# Shaping a minibinder for an Aspergillus EamA protein

The target is an EamA domain-containing protein from Aspergillus, and the sequence used here may be just one domain of it.

Target: MPQITQYLFTLQSLPLLGSGVYTLLFPASAAQSPYFPLRGVSAGTIQAMSLSSLTLGTFYAIAAYQNNIPLMVATVPTRLLAAVVFYRTGEAAWRKVAPFEAVMGVVTALGVWFGR

The site is a largely hydrophobic stretch of helices, with polar groups and adjoining loops. The binder, a 71-residue minibinder, lays two helices and an N-terminal loop against it.

Starting binder: NPFDFSPSQRRSAGKAVVLNLALHILPLLIARASRKVAAGDDEDAEEELEELLEMQGRASFETLQVVLDSN

Predicted structure:
């Protein structure tokens, strides 16, 4: 059933929105954080980059609210392809993101499959 | 069949893949461009950064359109 998929998307929207708000409000702290791959990036650019996280989080939240199966299914190849890109980047900070993306893609696929 | 999507739904899903992938990857490219600007050793880096930020804005707008226009 779609409740599992809606739950998974709502959970995914939270870190996306949270990281977006954090980078928008505290860009200098984000630039110094070992958990964000933002060393050497200017504060203004970090704030601009928050748009991607905020947009993705909003997309996930709205798709979950609508129970929009086609759009939620679309995130599976998206997350997996992103994982491949991040792993191949050669930058250690971005490479650390790849397993998270891959896990989220697989979990979403399983949720959609078993939730049918 | 929950996976038997209409042609309209397939087009929206296809757009979503491209747009969401761009929004996942653009932060990496933007961060790289910003570091090139700071290093001062690539005279095209500022233009690259501006183009990437523009791409991000367009991708963001279109992503929200896709989800809000879906029925």

All structures and binding effects here are computed predictions, not laboratory measurements. Each mutant is built on the incumbent, the best design so far, and compared with it.

## His24 to Arg, Leu28 to Met

With His24 changed to Arg and Leu28 to Met, computed binding goes up, and this mutant becomes the incumbent. Histidine hydrogen-bonds to the target's Glu101; arginine forms a salt bridge there and adds a hydrogen bond to Tyr60. These gains plausibly outweigh the like charge of the target's nearby Arg79. Met28 keeps leucine's contacts with target residues Phe86, Thr89 and Trp94, though neither change is tested alone.

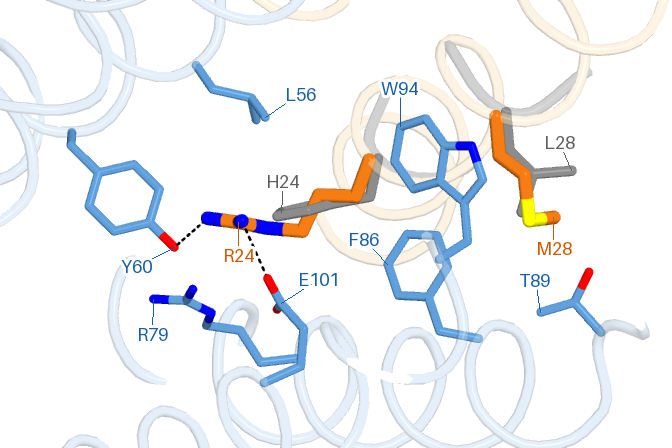
His24 to Arg and Leu28 to Met near target Tyr60, Glu101 and Trp94, with old side chains gray, new ones orange and target residues blue. Dashes in these pictures mark polar contacts in a single prediction; only those that persist from model to model count as bonds in the text.

## Asn20 to Leu, Leu23 to Ser, Ala38 to Thr, Leu49 to Tyr

Changing Asn20 to Leu, Leu23 to Ser, Ala38 to Thr and Leu49 to Tyr gives a poorer predicted binder. Leu20 trades the target's Leu56 for Thr75, Tyr49 gains a hydrogen bond to Thr45, and Thr38 still only grazes Gly40. The small, polar Ser23 gives up leucine's packing against target Ser52 and Thr55, one possible cause of the decline.

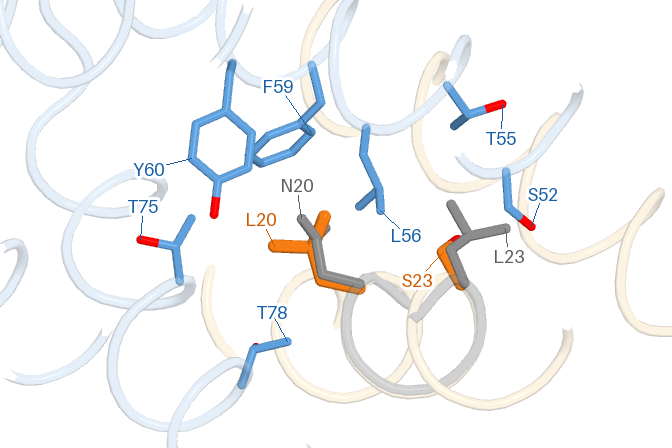
Asn20 to Leu and Leu23 to Ser beside target Ser52, Thr55, Leu56 and Phe59.

## Ser8 to Glu, Ser12 to Ala, Asn20 to Leu, Ser34 to Asp

Ser8 to Glu, Ser12 to Ala, Asn20 to Leu and Ser34 to Asp together make a better predicted binder, and all are carried forward. Asp34 keeps serine's hydrogen bond to the backbone of target Ser42 and adds bonds to Ser42 and Thr45, whose hydroxyls suit a carboxylate. Leu20 rests on the target's Phe59, Thr75 and Thr78, while positions 8 and 12 make little contact. Since Leu20 also appears in the previous mutant, Asp34 is a tempting but unproven explanation.

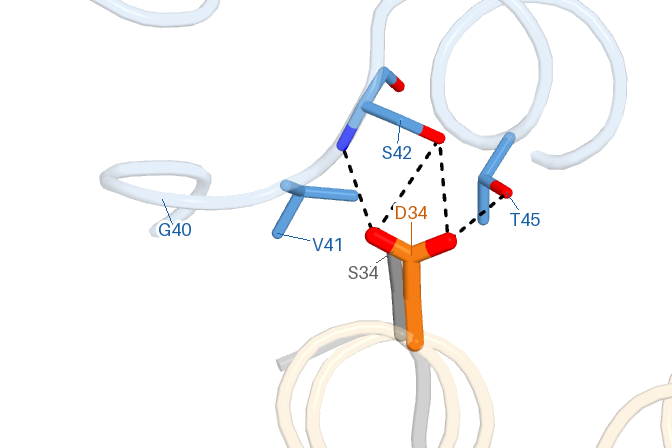
Ser34 to Asp beside target Val41, Ser42 and Thr45.

## Phe5 to Trp

When Phe5 alone becomes Trp, computed binding goes down sharply. In the binder's N-terminal loop, phenylalanine sits against the target's Ile69, Pro70 and Val73. Tryptophan loses Ile69, and the binder's Pro2 and Phe3 shed contacts too, suggesting that the larger ring unseats the loop.

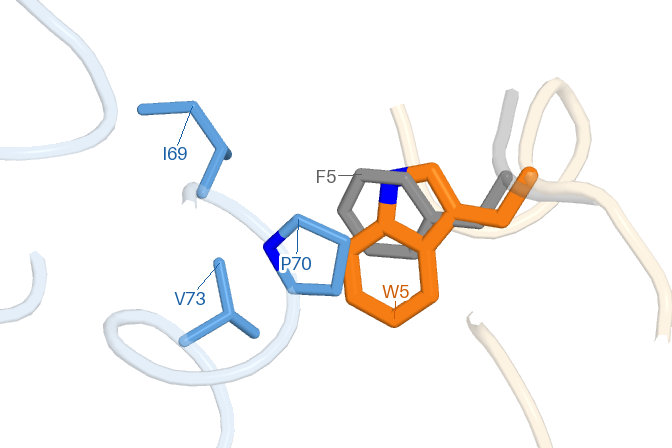
Phe5 to Trp beside target Ile69, Pro70 and Val73.

## Pro27 to Tyr, Gln56 to Ile

The mutant with Pro27 changed to Tyr and Gln56 to Ile is a far poorer predicted binder. In the first helix, Tyr27 leaves the target's Ser52 for Leu38, Met49 and Trp94. In the second, Ile56 cannot make glutamine's hydrogen bond to Ser52 and also loses Leu51. The binder's Arg24 lets go of Tyr60, so the disturbance seems to spread.

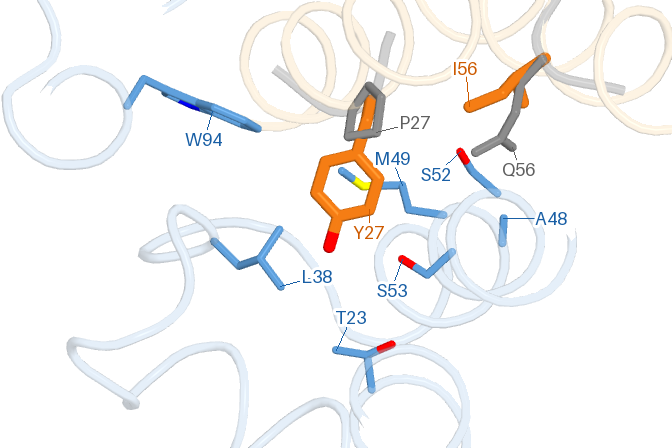
Pro27 to Tyr and Gln56 to Ile around target Leu38, Met49, Ser52 and Trp94.

## Phe3 to Met, Met28 to Tyr

Computed binding goes down after changing Phe3 to Met and Met28 to Tyr. Phenylalanine covers the target's Val73, Val112 and Trp113, whereas flexible methionine finds no lasting contact. Tyr28 gains a hydrogen bond to target Thr89 and touches Glu91, but the binder's Arg32 loses its salt bridge to that glutamate. Either loss could be responsible.

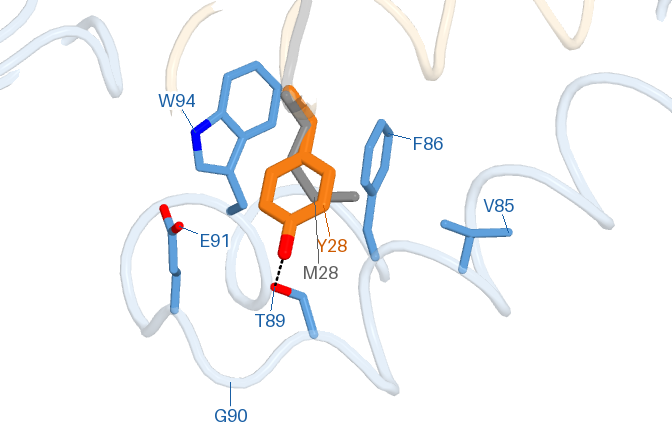
Met28 to Tyr among target Phe86, Thr89, Glu91 and Trp94.

## Pro2 to Gln, Phe5 to Trp, Arg24 to Glu, Ser60 to Ala

Combining Pro2 to Gln, Phe5 to Trp, Arg24 to Glu and Ser60 to Ala yields a poorer predicted binder. Glu24 replaces the salt bridge to the target's Glu101 with a like-charge pairing and loses the bond to Tyr60. Ala60 lacks serine's hydroxyl for bonding to target Thr55, and Gln2 swaps Trp113 for Ile69. Trp5 keeps Ile69 this time, perhaps why the drop is milder than with that change alone.

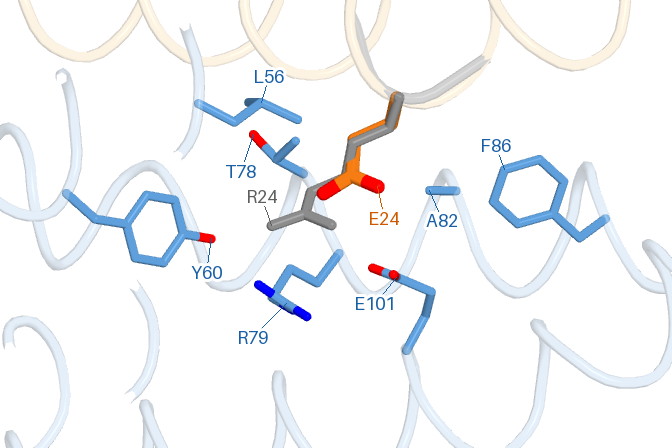
Arg24 to Glu near target Tyr60, Arg79 and Glu101.

## Ile30 to Leu, Leu64 to Met

With Ile30 changed to Leu and Leu64 to Met, computed binding goes down. Leu30 still meets the target's Met49, and Met64 adds Phe59 to leucine's partners, Thr55 and Thr58. Further along the second helix, the binder's Val67 and Leu68 lose some packing, but the contacts offer no clear explanation.

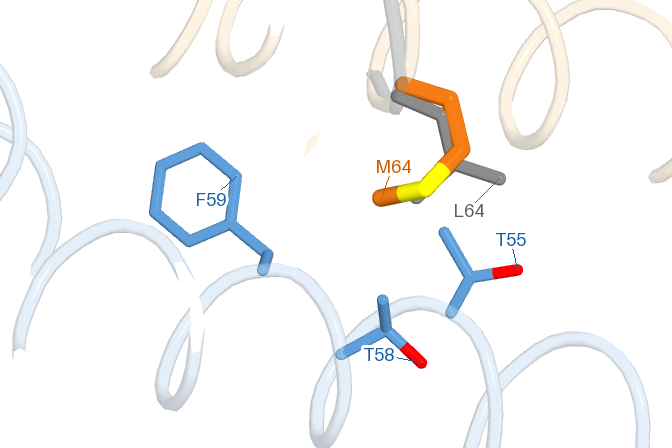
Leu64 to Met beside target Thr55, Thr58 and Phe59.

## Pro2 to Trp, Gln56 to Trp

Changing both Pro2 and Gln56 to Trp produces a much poorer predicted binder. Trp56 preserves glutamine's hydrogen bond to the target's Ser52 and also leans on Ala48. Trp2 trades target Trp113 for Ile69 and Val112, while the binder's Phe3 loses Val112 and Trp113, and Phe5 loses Val73. The bulky newcomer may be displacing its loop neighbors.

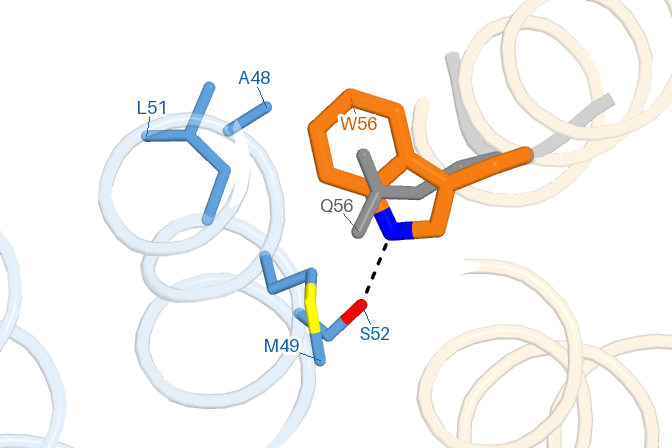
Gln56 to Trp near target Ala48, Leu51 and Ser52.

## Arg24 to Tyr, Arg32 to Trp, Leu49 to Phe, Leu64 to Met

Arg24 to Tyr, Arg32 to Trp, Leu49 to Phe and Leu64 to Met send computed binding down steeply. Tyr24 still hydrogen-bonds to the target's Tyr60 but has no charge to offer Glu101. Trp32 loses arginine's hold on Glu91 and the Thr89 backbone. Phe49 settles against target Thr45, and Met64 keeps leucine's partners. The missing salt bridges are the likeliest cost.

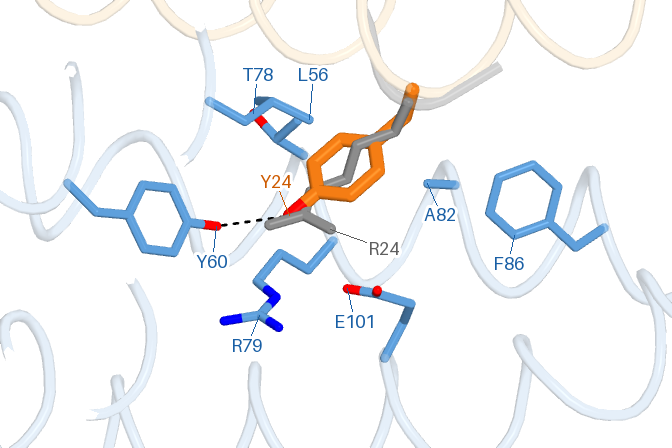
Arg24 to Tyr among target Leu56, Tyr60, Arg79 and Glu101.

## Leu23 to Val

Changing Leu23 to Val leaves computed binding about level, so the incumbent stays. Valine retains the packing against the target's Ser52, Thr55 and Leu56, along with the backbone hydrogen bond to Ser52. A smaller hydrophobic side chain apparently suffices here.

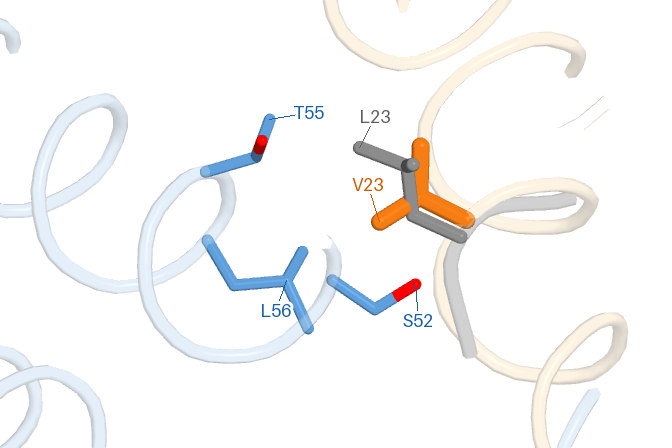
Leu23 to Val beside target Ser52, Thr55 and Leu56.

## Asn1 to Ser

Replacing Asn1 with Ser gives a better predicted binder, which takes over as incumbent. Neither residue at this tip of the chain touches the target consistently, so the contacts do not explain the gain.

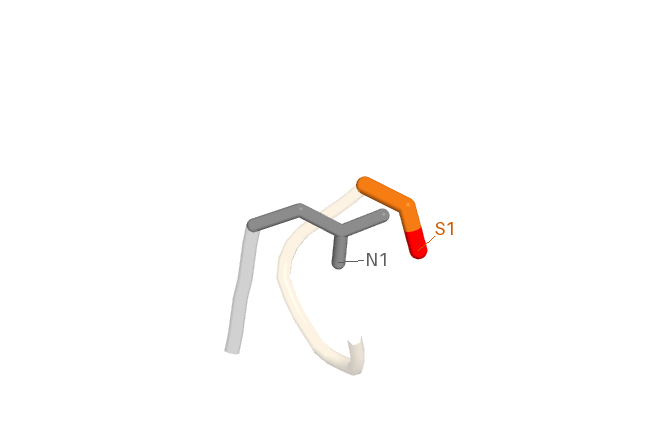
Asn1 to Ser, with no target residue near enough to draw.

## Met28 to Leu, Leu64 to Ile

With Met28 returned to Leu and Leu64 changed to Ile, computed binding is essentially unchanged, and neither change is kept. Leu28 adds the target's Thr89 to methionine's partners, Phe86 and Trp94, while Ile64 stays on Thr55 and Thr58. This tolerance hints that Arg24 mattered more than Met28 in the first mutant.

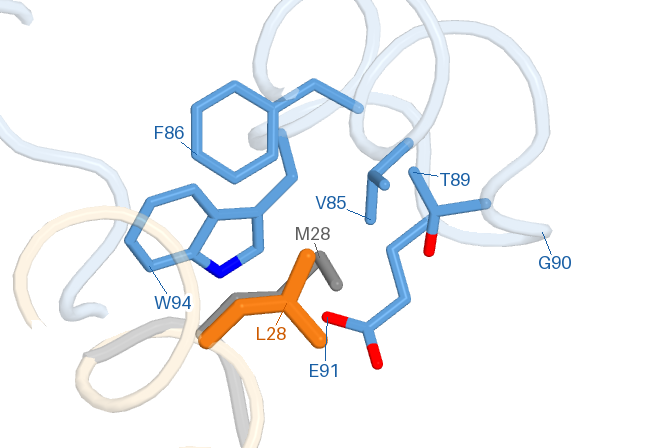
Met28 to Leu among target Phe86, Thr89 and Trp94.

## Gln9 to Leu, Arg24 to Asn

The pairing of Gln9 to Leu with Arg24 to Asn is a far poorer predicted binder. Leu9 touches the target's Pro70, just as glutamine does. Short, neutral Asn24 keeps only Ala82, giving up Leu56, Tyr60, Arg79 and Glu101. Arginine's length and charge probably both count.

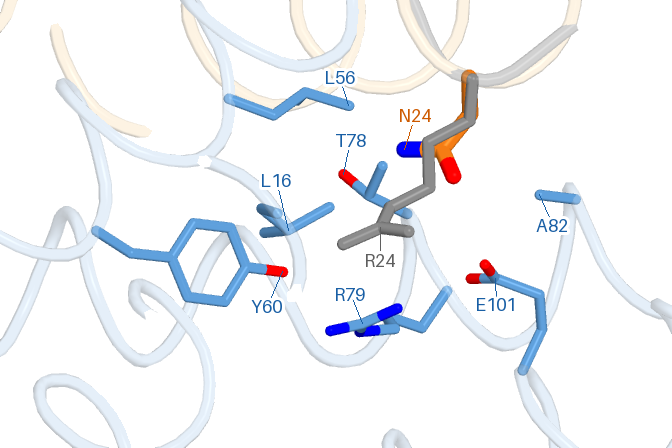
Arg24 to Asn near target Tyr60, Ala82 and Glu101.

## Ala16 to Leu, Arg32 to Asn

Computed binding goes down with Ala16 changed to Leu and Arg32 to Asn. Leu16 presses on the target's Phe59 and Leu71, which alanine only brushes, but the binder's Ala13 and Leu20 lose some packing. Asn32 reaches neither target Glu91 nor the Thr89 backbone. Crowding, the lost salt bridge or both could explain the result.

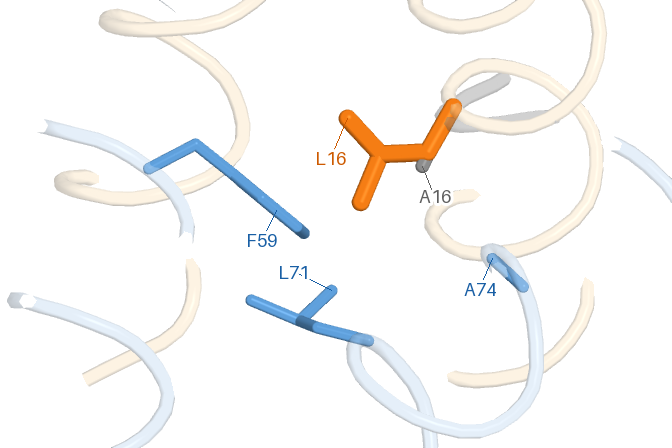
Ala16 to Leu beside target Phe59, Leu71 and Ala74.

## Leu23 to Trp, Arg35 to Gln

Changing Leu23 to Trp and Arg35 to Gln makes a much poorer predicted binder. Trp23 loses the target's Leu56 and the backbone hydrogen bond to Ser52, and the binder's Pro27 loses packing, as though the ring were too large. Gln35 keeps arginine's hydrogen bond to the backbone of target Arg39 but drops the one to Pro37.

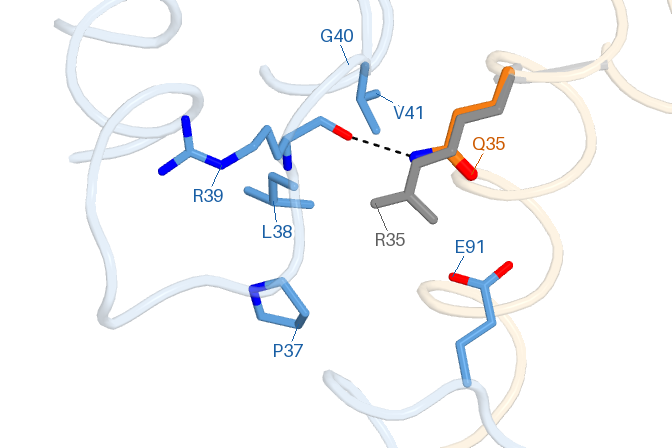
Arg35 to Gln beside the target loop from Pro37 to Val41.

## The best design

The best design carries Asn1 to Ser, Ser8 to Glu, Ser12 to Ala, Asn20 to Leu, His24 to Arg, Leu28 to Met and Ser34 to Asp. It is a far better predicted binder than the start, with a confidently modelled interface.

Final binder: SPFDFSPEQRRAAGKAVVLLLALRILPMLIARADRKVAAGDDEDAEEELEELLEMQGRASFETLQVVLDSN

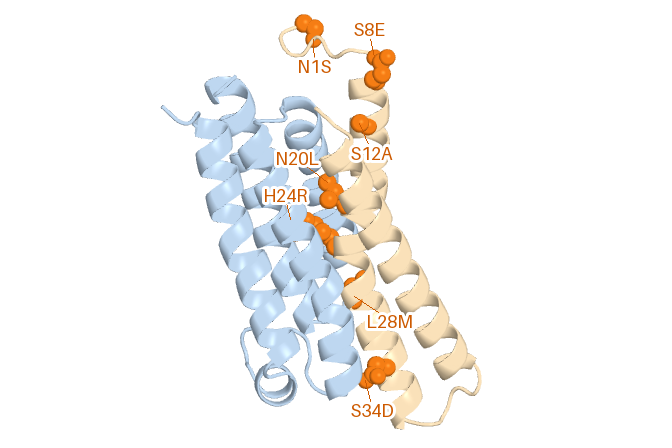
The whole final complex, with the target pale blue, the binder pale orange and side chains that differ from the start as orange spheres.

## What this target wants

The predictions favor a hydrophobic face anchored by well-placed polar groups, although most of the evidence comes from combined changes. On the binder's first helix, they favor Arg24 for the target's Glu101 and Tyr60, Arg32 for Glu91, Asp34 for Ser42 and Thr45, and Arg35 for the loop backbone at Pro37 and Arg39. Every mutant that removes one of these arginines fares worse.

The binder's hydrophobic positions seem to suit moderate sizes: Leu at 20, Leu or Val at 23, Met or Leu at 28, and Leu or Ile at 64. Its loop does best with Pro2, Phe3 and Phe5 over the patch around target Val73 and Trp113. Its second helix offers Gln56 and Ser60 to the hydroxyls of target Ser52 and Thr55.

The predictions argue against an acidic or neutral residue at binder position 24, and against extra bulk. Tryptophan at position 5 is costly by itself, and large aromatics at 2, 23, 27, 28, 32 and 56 appear only in poorer predicted binders.